The target is restriction endonuclease subunit S from Pseudomonadota, possibly a single domain of it. Its binding site consists mostly of loops, with a short helical stretch, and the binder is an 82-residue helical miniprotein.

Target sequence: MQLLRMKDLARISAGHPFRGKIIESRGSGVVAVQMKDASVLDNVNWAECIETEPTGHRNDYLQIGDILVAARGSHNYAVLIDATLTVIGKQAIAAPQFFIVRVAKNKILPEYLCWFLNQPPCQRYFNLNAEGTLTKAIKRSALDEMPIVVPSMARQHTIVGLTHTLQQELRLIEQLRRNNEQMQAAIANQLAADLLPKPVTAKQYR

Starting binder: MSKLEKALEKGKKIYEKNPEKFGKNLGYKDFDEAYKDALEQMGSPIDGIMFIVFELIENEIISAEDLKEIEELLKEAEKEEE

Co-folded model of the target and the binder:
């Protein structure tokens, strides 16, 4: 088990430097992952990503195994680009609020690193490196120097298998919570509807 | 006014005191257009205001005192959303 710096495990690059409004360009074959499209629980919501024509001739397209680190916002978190990328039939780029972390081959599992970045040791590091600034922005240099615990590859696989199962459980819990709220709202709406005048019956239109 | 609304209003006042910098730098017609776009990109009111705050910092038009006040309001607004 080793303690290594992020820059020893991965290349870090900035998201695409959009300025101001991102202009929709249907048919471009490229989508942009914005902050609204990414979450720890659900990864990337590809259906909601804007299709746009990126400026310049950059080859900064996302690849499976890339990790998006939210560097500008109320929270710093990591989201994995998983195999669902292949299903969209388009290329993807990250908005400028993200750093892109691309692991070096065979040094660390992307799934393990993404999981570890969201755990208390890394979250504490993000918080400490945001202090003294007037915002919660994380500098590239702070991410480069982040200490990462790197266990054996076998242990990384074991942790990823376990945490995958736990994350699936969390998704189900959140779905049940949402279903409960929707059911209570539906009951309340039905109760209110019973107080409203009933519509004219279909008999009158036949 | 809510803490979020106070943060937004303060950001708007600072933004509008410097119209030449914003008109030339980002191409927004006014603050309302800039904030609407920030909401669309970020997905939440707090993060939308943080998008605007970063623009104010990058254009060097926000004082340390004003930035601290907005940051405190956003911190309290985050607690109110929980």
């Amino acid at each position: 088990m080793q303690l290594l710096r992020m820059k020893d495990l991965a290349r870090i690059s900035a998201g695409h430097p959009f300025r101001g409004k991102i202009i929709e360009s249907r048919g471009s074959g490229v989508v942009a992952v914005q902050m609204k499209d990414a979450s720890v629980l659900d990864n990337v919501n590809w259906a909601e990503c804007i299709e746009t024509e990126p400026t310049g001739h950059r080859n900064d397209y996302l690849q499976i195994g890339d990790i998006l680190v939210a560097a500008r916002g109320s929270h710093n978190y990591a989201v994995l680009i998983d195999a669902t990328l292949t299903v969209i039939g388009k290329q993807a780029i990250a908005a400028p609020q993200f750093f892109i972390v691309r692991v070096a081959k065979n040094k660390i599992l992307p799934e393990y690193l993404c999981w570890f970045l969201n755990q208390p040791p890394c979250q504490r590091y993000f918080n400490l490196n945001a202090e003294g600034t007037l915002t919660k922005a994380i500098k590239r240099s702070a991410l480069d120097e982040m200490p990462i615990v790197v266990p054996s590859m076998a242990r990384q696989h074991t942790i990823v298998g376990l945490t995958h199962t736990l994350q699936q459980e969390l998704r189900l819990i959140e779905q049940l919570r949402r279903n409960n709220e929707q059911m209570q709202a539906a009951i309340a709406n039905q109760l209110a509807a019973d107080l409203l005048p009933k519509p004219v019956t279909a008999k009158q239109y036949r | 006014m809510s803490k979020l609304e106070k943060a937004l209003e303060k950001g708007k006042k600072i933004y509008e005191k410097n119209p030449e910098k914003f008109g030339k730098n980002l191409g927004y017609k006014d603050f309302d257009e800039a904030y609407k776009d920030a909401l669309e990109q970020m997905g939440s009111p707090i993060d939308g205001i943080m998008f605007i705050v970063f623009e104010l910092i990058e254009n060097e038009i926000i004082s340390a005192e004003d930035l601290k006040e907005i940051e405190e309001l956003l911190k309290e607004a985050e607690k109110e959303e929980e």

All structures and binding effects here are computed rather than measured, and they may be mistaken. Each variant is made from the current lead, initially the starting binder, and compared with it.

The first variant puts serine in place of Asp37, which rests against target Lys21, and isoleucine in place of Asp47, which hydrogen-bonds to target Ser74 and its backbone. Predicted affinity decreases, and no reliable binding pose emerges. Isoleucine's side chain cannot form those hydrogen bonds, though either substitution could be responsible.

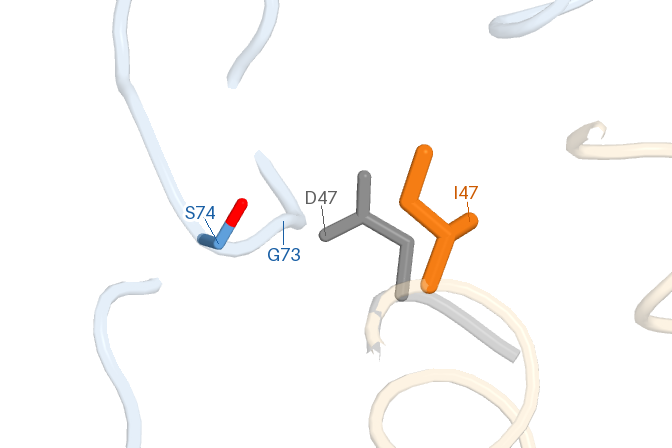
Isoleucine in place of Asp47, overlaid on the earlier pose near target Gly73 and Ser74, with the old side chain gray, the new one orange and target residues blue. Each close-up shows one of several predicted models, with close polar atoms joined by dashes; a bond that most other predictions lack is treated as absent in the text.

Next come lysine in place of Asn25, which has no lasting target contact, and leucine in place of Glu58, which forms a salt bridge with target Arg72. The pair is predicted to destabilize the complex, leaving its pose uncertain. Removing the arginine's charge partner is a plausible cause, but the lysine may contribute.

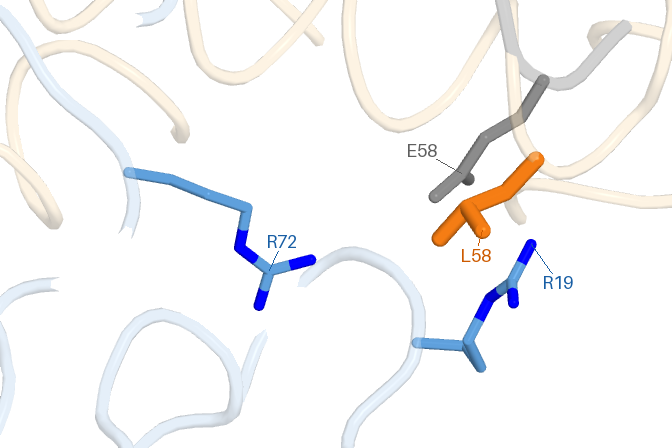
Leucine in place of Glu58, with target Arg19 and Arg72.

Phenylalanine in place of Ala64 alters a helical position with no steady hold on the target. The result is a predicted loss, without a dependable pose. The contacts offer no explanation, although a large ring might disturb the binder's own packing.

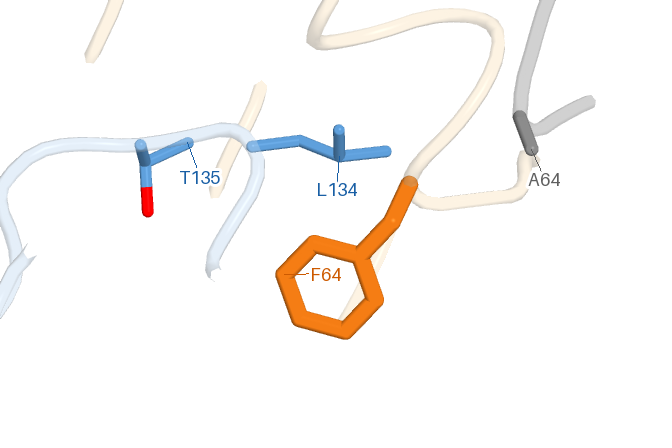
Phenylalanine in place of Ala64, overlaid on the earlier pose near target Leu134 and Thr135.

Aspartate in place of the binder's Lys36 reverses a charge that makes no regular contact with the target. Predicted affinity is about the same, and the substitution is not kept. The aspartate also stays clear of the target, which probably explains the tolerance, while binder Ile57 picks up a contact with target Thr135.

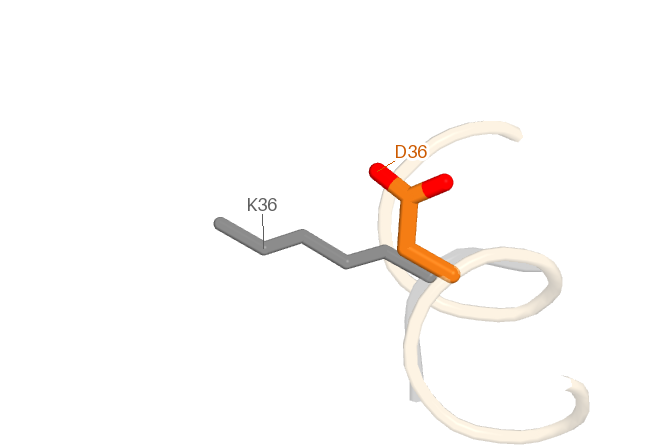
Aspartate in place of binder Lys36, with no target residue near enough to show.

Leucine in place of Asp47 changes only the binder's hydrogen-bonding partner for target Ser74. Predicted affinity falls, and the binder cannot be placed with confidence. Together with the isoleucine variant, this suggests that the exposed serine and its backbone need a polar partner here.

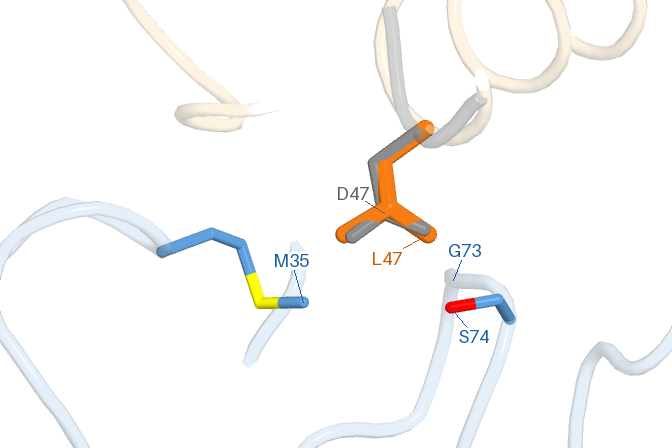
Leucine in place of Asp47, overlaid on the earlier pose near target Met35, Gly73 and Ser74.

Glutamate in place of Gln41 alters a residue that hydrogen-bonds to the backbone of target Gly20, lies against Ile22 and pairs backbone to backbone with target Lys36. This is predicted to destabilize the complex, and no clear pose remains. Glutamate has nearly the same shape, so the likely problem is trading an amide that can donate hydrogen bonds for a partly buried charge.

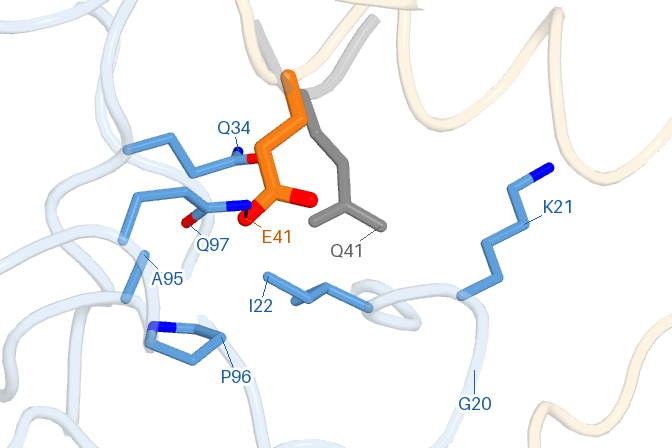
Glutamate in place of Gln41, with target Gly20 to Ile22, Gln34 and Ala95 to Gln97.

With glutamate in place of Leu67, the change falls on a side chain that packs against target Leu134. Predicted affinity decreases and the pose becomes unreliable. A carboxylate is presumably a poor substitute in a contact between hydrocarbon side chains.

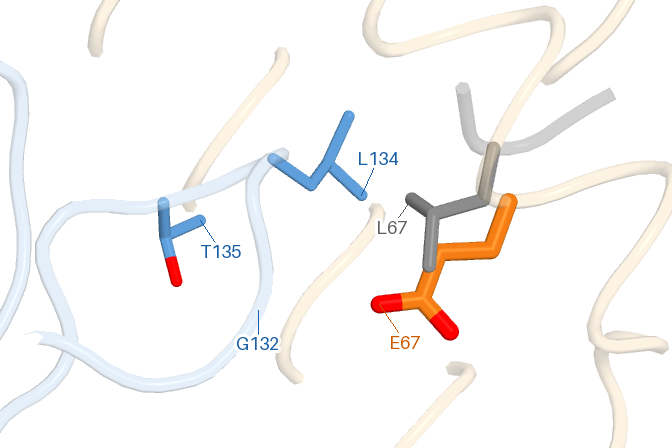
Glutamate in place of Leu67, with target Gly132, Leu134 and Thr135.

Alanine in place of Glu40 shortens a residue that only grazes target Lys36. Predicted affinity is essentially unchanged, and the current lead stays. Alanine brushes target Gln34 and Lys36, so the glutamate's charge seems to contribute little.

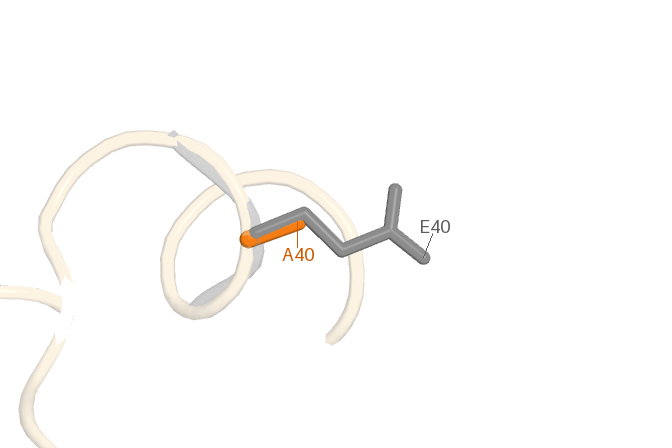
Alanine in place of Glu40, with no target residue close enough to draw.

Another variant combines leucine in place of Phe54, which packs against target Arg72, Thr135 and Ala137, with phenylalanine in place of Glu78, which forms a salt bridge with target Lys136. It gives a predicted loss and no trustworthy pose. Leucine offers less flat surface than the ring, and the salt bridge can no longer form, but these effects cannot be separated.

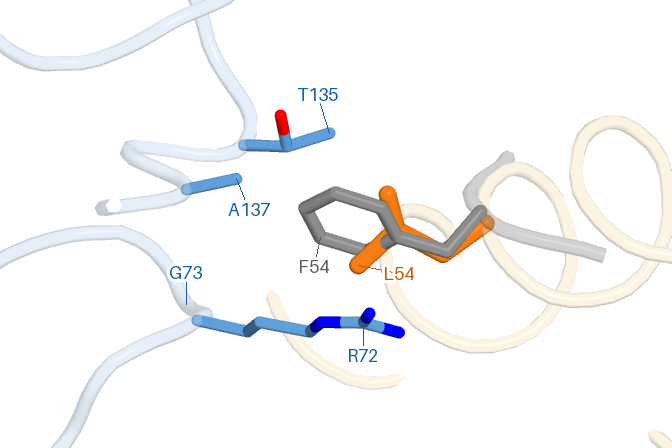
Leucine in place of Phe54, with target Arg72, Gly73, Thr135 and Ala137.

Lysine in place of Asp37, beside target Lys21, comes with tryptophan in place of Leu67, which contacts target Leu134. Predicted affinity drops, with no settled pose. Repulsion between the lysines or crowding by the tryptophan could each account for it.

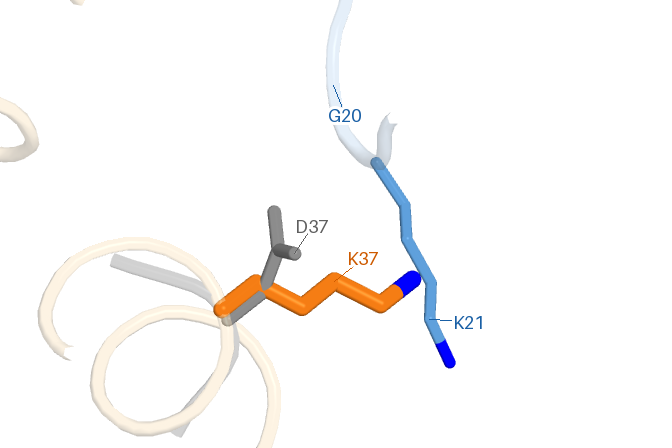
Lysine in place of Asp37, overlaid on the earlier pose near target Gly20 and Lys21.

Glutamate in place of Phe51 puts a charge where the ring makes only slight contact with target Gln97. Predicted affinity increases, and this variant becomes the current lead. Glu51 forms a salt bridge with target Arg72 and both hydrogen-bonds to and packs against Gln97, while binder Glu58 gives up its bridge to Arg72. The new acid probably suits this polar patch because it satisfies both neighbors at once.

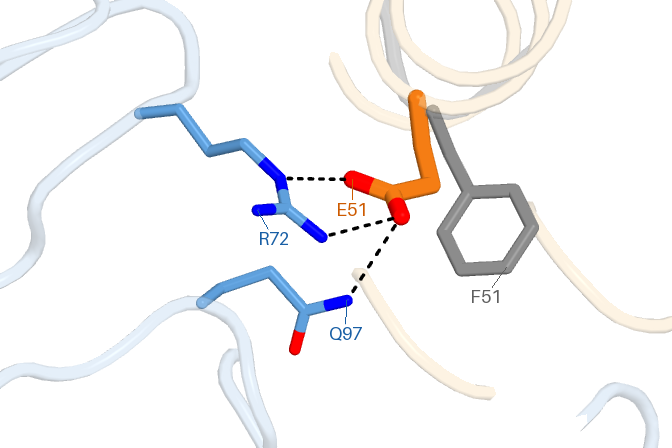
Glutamate in place of Phe51, with target Arg72 and Gln97.

Asparagine in place of Asp37 removes the charge next to target Lys21 while preserving the shape. The outcome is a predicted loss. Asn37 still touches Lys21 and binder Phe54 gains contact with target Ala137, but binder Leu26, Tyr28 and Gln41 lose contacts with target Gly20, Lys21 and Ile22, respectively. The negative charge may help hold this basic loop in position.

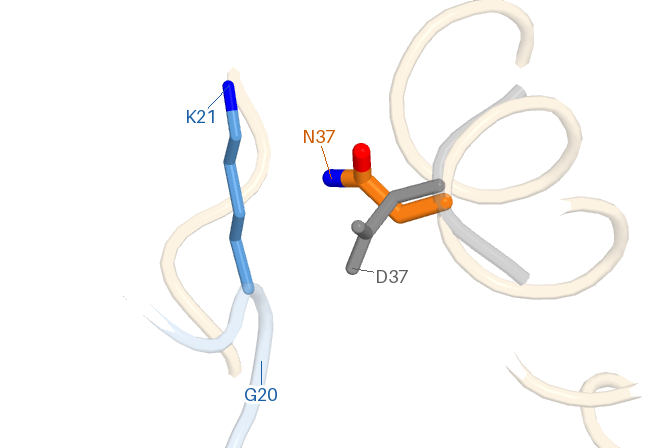
Asparagine in place of Asp37, with target Gly20 and Lys21.

Tryptophan in place of Met42 enlarges a side chain nestled against target Met35 and Gln97. Predicted affinity decreases sharply, and no credible pose is found. A space that fits flexible methionine is probably too tight for a rigid double ring.

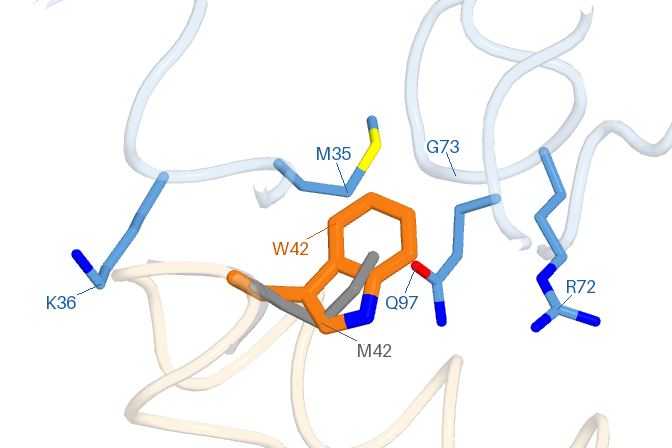
Tryptophan in place of Met42, with target Met35, Lys36, Arg72, Gly73 and Gln97.

The next variant has lysine in place of Leu39, which lacks a steady target contact, and lysine in place of Glu78, which in the current lead only skims target Ser74. The pair is predicted to stabilize the complex, and both substitutions are carried forward. Lys78 lies against Ser74 and hydrogen-bonds to its backbone, while Lys39 remains off the interface. An amine reaching a backbone carbonyl could explain the gain, although neither substitution is tested alone.

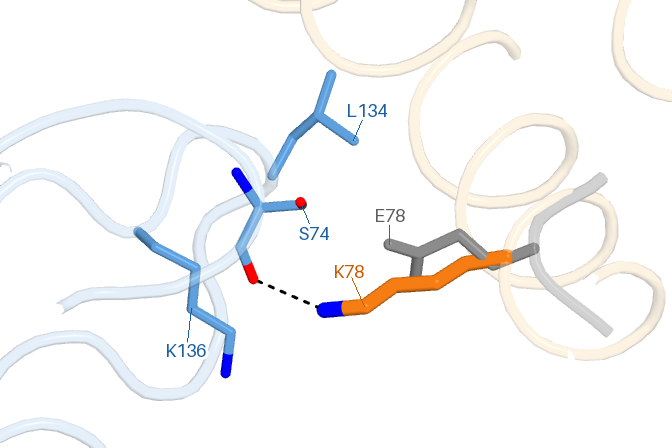
Lysine in place of Glu78, with target Ser74, Leu134 and Lys136.

Histidine in place of Asp37, next to target Lys21, is paired with threonine in place of Glu71, which now packs against target Leu134 and hydrogen-bonds to its backbone. Predicted affinity declines. His37 touches target Gly20 and Lys21 and hydrogen-bonds to the backbones of Gly20 and Ile22, and binder Lys24 gains a backbone hydrogen bond with target Arg19. However, binder Leu26 loses contact with Arg19 and Gly20, Gln41 loses its bond to Gly20, and Thr71 keeps only the packing on Leu134. The new contacts apparently fail to repay those lost, and either substitution may be at fault.

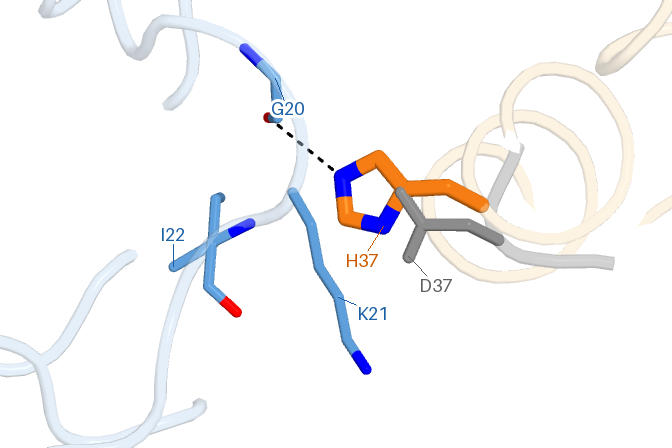
Histidine in place of Asp37, with target Gly20, Lys21 and Ile22.

Alanine in place of Gly43, a loop residue in faint contact with target Lys36, accompanies leucine in place of Phe54, which rests on target Arg72. A large predicted loss follows, and the pose is unresolved. The loop may need glycine's backbone freedom, and the arginine may prefer an aromatic face, but neither idea is tested separately.

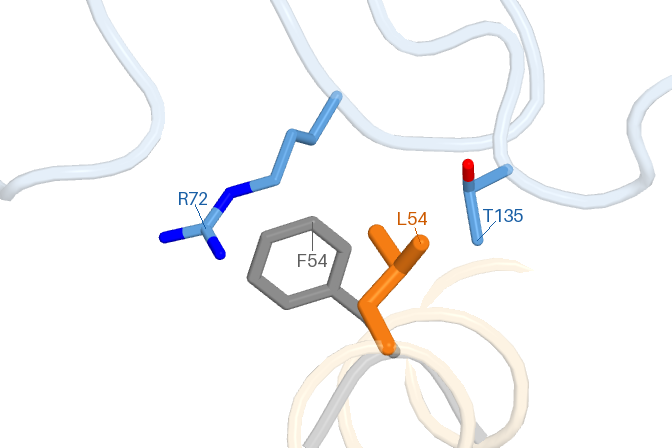
Leucine in place of Phe54, overlaid on the earlier pose near target Arg72 and Thr135.

Serine in place of Gly43, again near target Lys36, is combined with alanine in place of Glu51, the partner of target Arg72 and Gln97. This is predicted to destabilize the complex severely, with no convincing pose. Alanine cannot make the glutamate's polar interactions, but both variants that replace Gly43 fare very poorly, so the loop may also be involved.

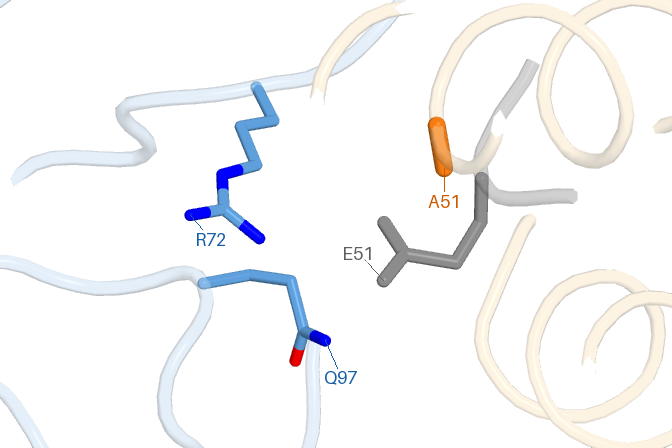
Alanine in place of Glu51, with target Arg72 and Gln97.

Leucine in place of Ile46 and methionine in place of Glu82, at the binder's C-terminus, change residues with no persistent target contact. The result is a predicted gain, and both substitutions join the current lead. Leu46 packs against target Ser74, while Met82 stays away from the interface. Elsewhere, binder Leu67 gains packing on target Thr135, and Glu71 hydrogen-bonds to that threonine and its backbone. Leucine's different branching may let the helices settle more closely, though the pairing leaves the credit uncertain.

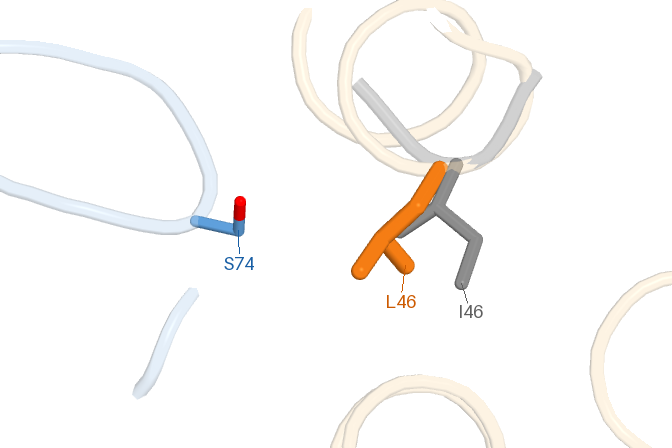
Leucine in place of Ile46, with target Ser74.

That variant is the best design overall, with a large predicted gain over the start and a confidently modelled interface. It carries Lys39, Leu46, Glu51, Lys78 and Met82.

Final binder: MSKLEKALEKGKKIYEKNPEKFGKNLGYKDFDEAYKDAKEQMGSPLDGIMEIVFELIENEIISAEDLKEIEELLKEAKKEEM

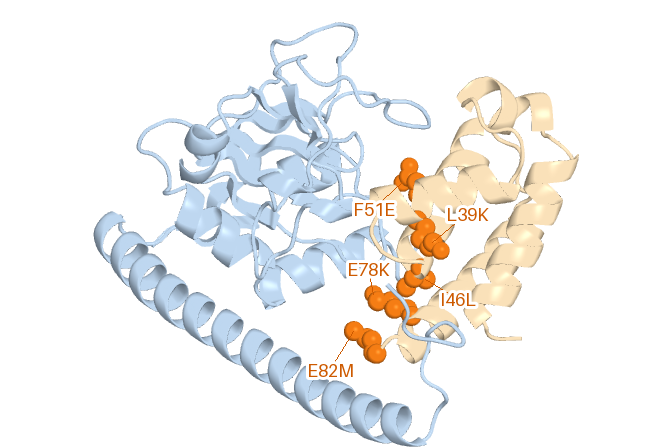
The final complex, with the target pale blue, the binder pale orange and side chains that differ from the start as orange spheres.

The predictions favor a binder that meets this target's loops with well-placed polar groups and modestly sized hydrophobic ones. At the target's Arg19 to Ile22 loop, they favor an acid at binder position 37 and a glutamine amide at 41, supported by Leu26, Tyr28 and a salt bridge from Glu33 to target Lys21. Target Met35 and Gln97 suit a flexible methionine at 42, and target Arg72 and Gln97 suit glutamate at 51. Around target Ser74, aspartate at 47 is preferred, with Met50 packing nearby and, on evidence from paired substitutions, leucine at 46 and lysine at 78. The target's Gly132 to Ala137 loop is met by leucine at 67 and hydrogen bonds from Glu71 and Lys75.

The predictions argue against removing the charge at binder position 37, putting an acid at 41 or 67, adding aromatic bulk at 42 or 64, and making 47 hydrophobic. Gly43 and Phe54 are best retained, though neither is tested alone. Positions 36 and 40 tolerate the substitutions tried, with no predicted benefit.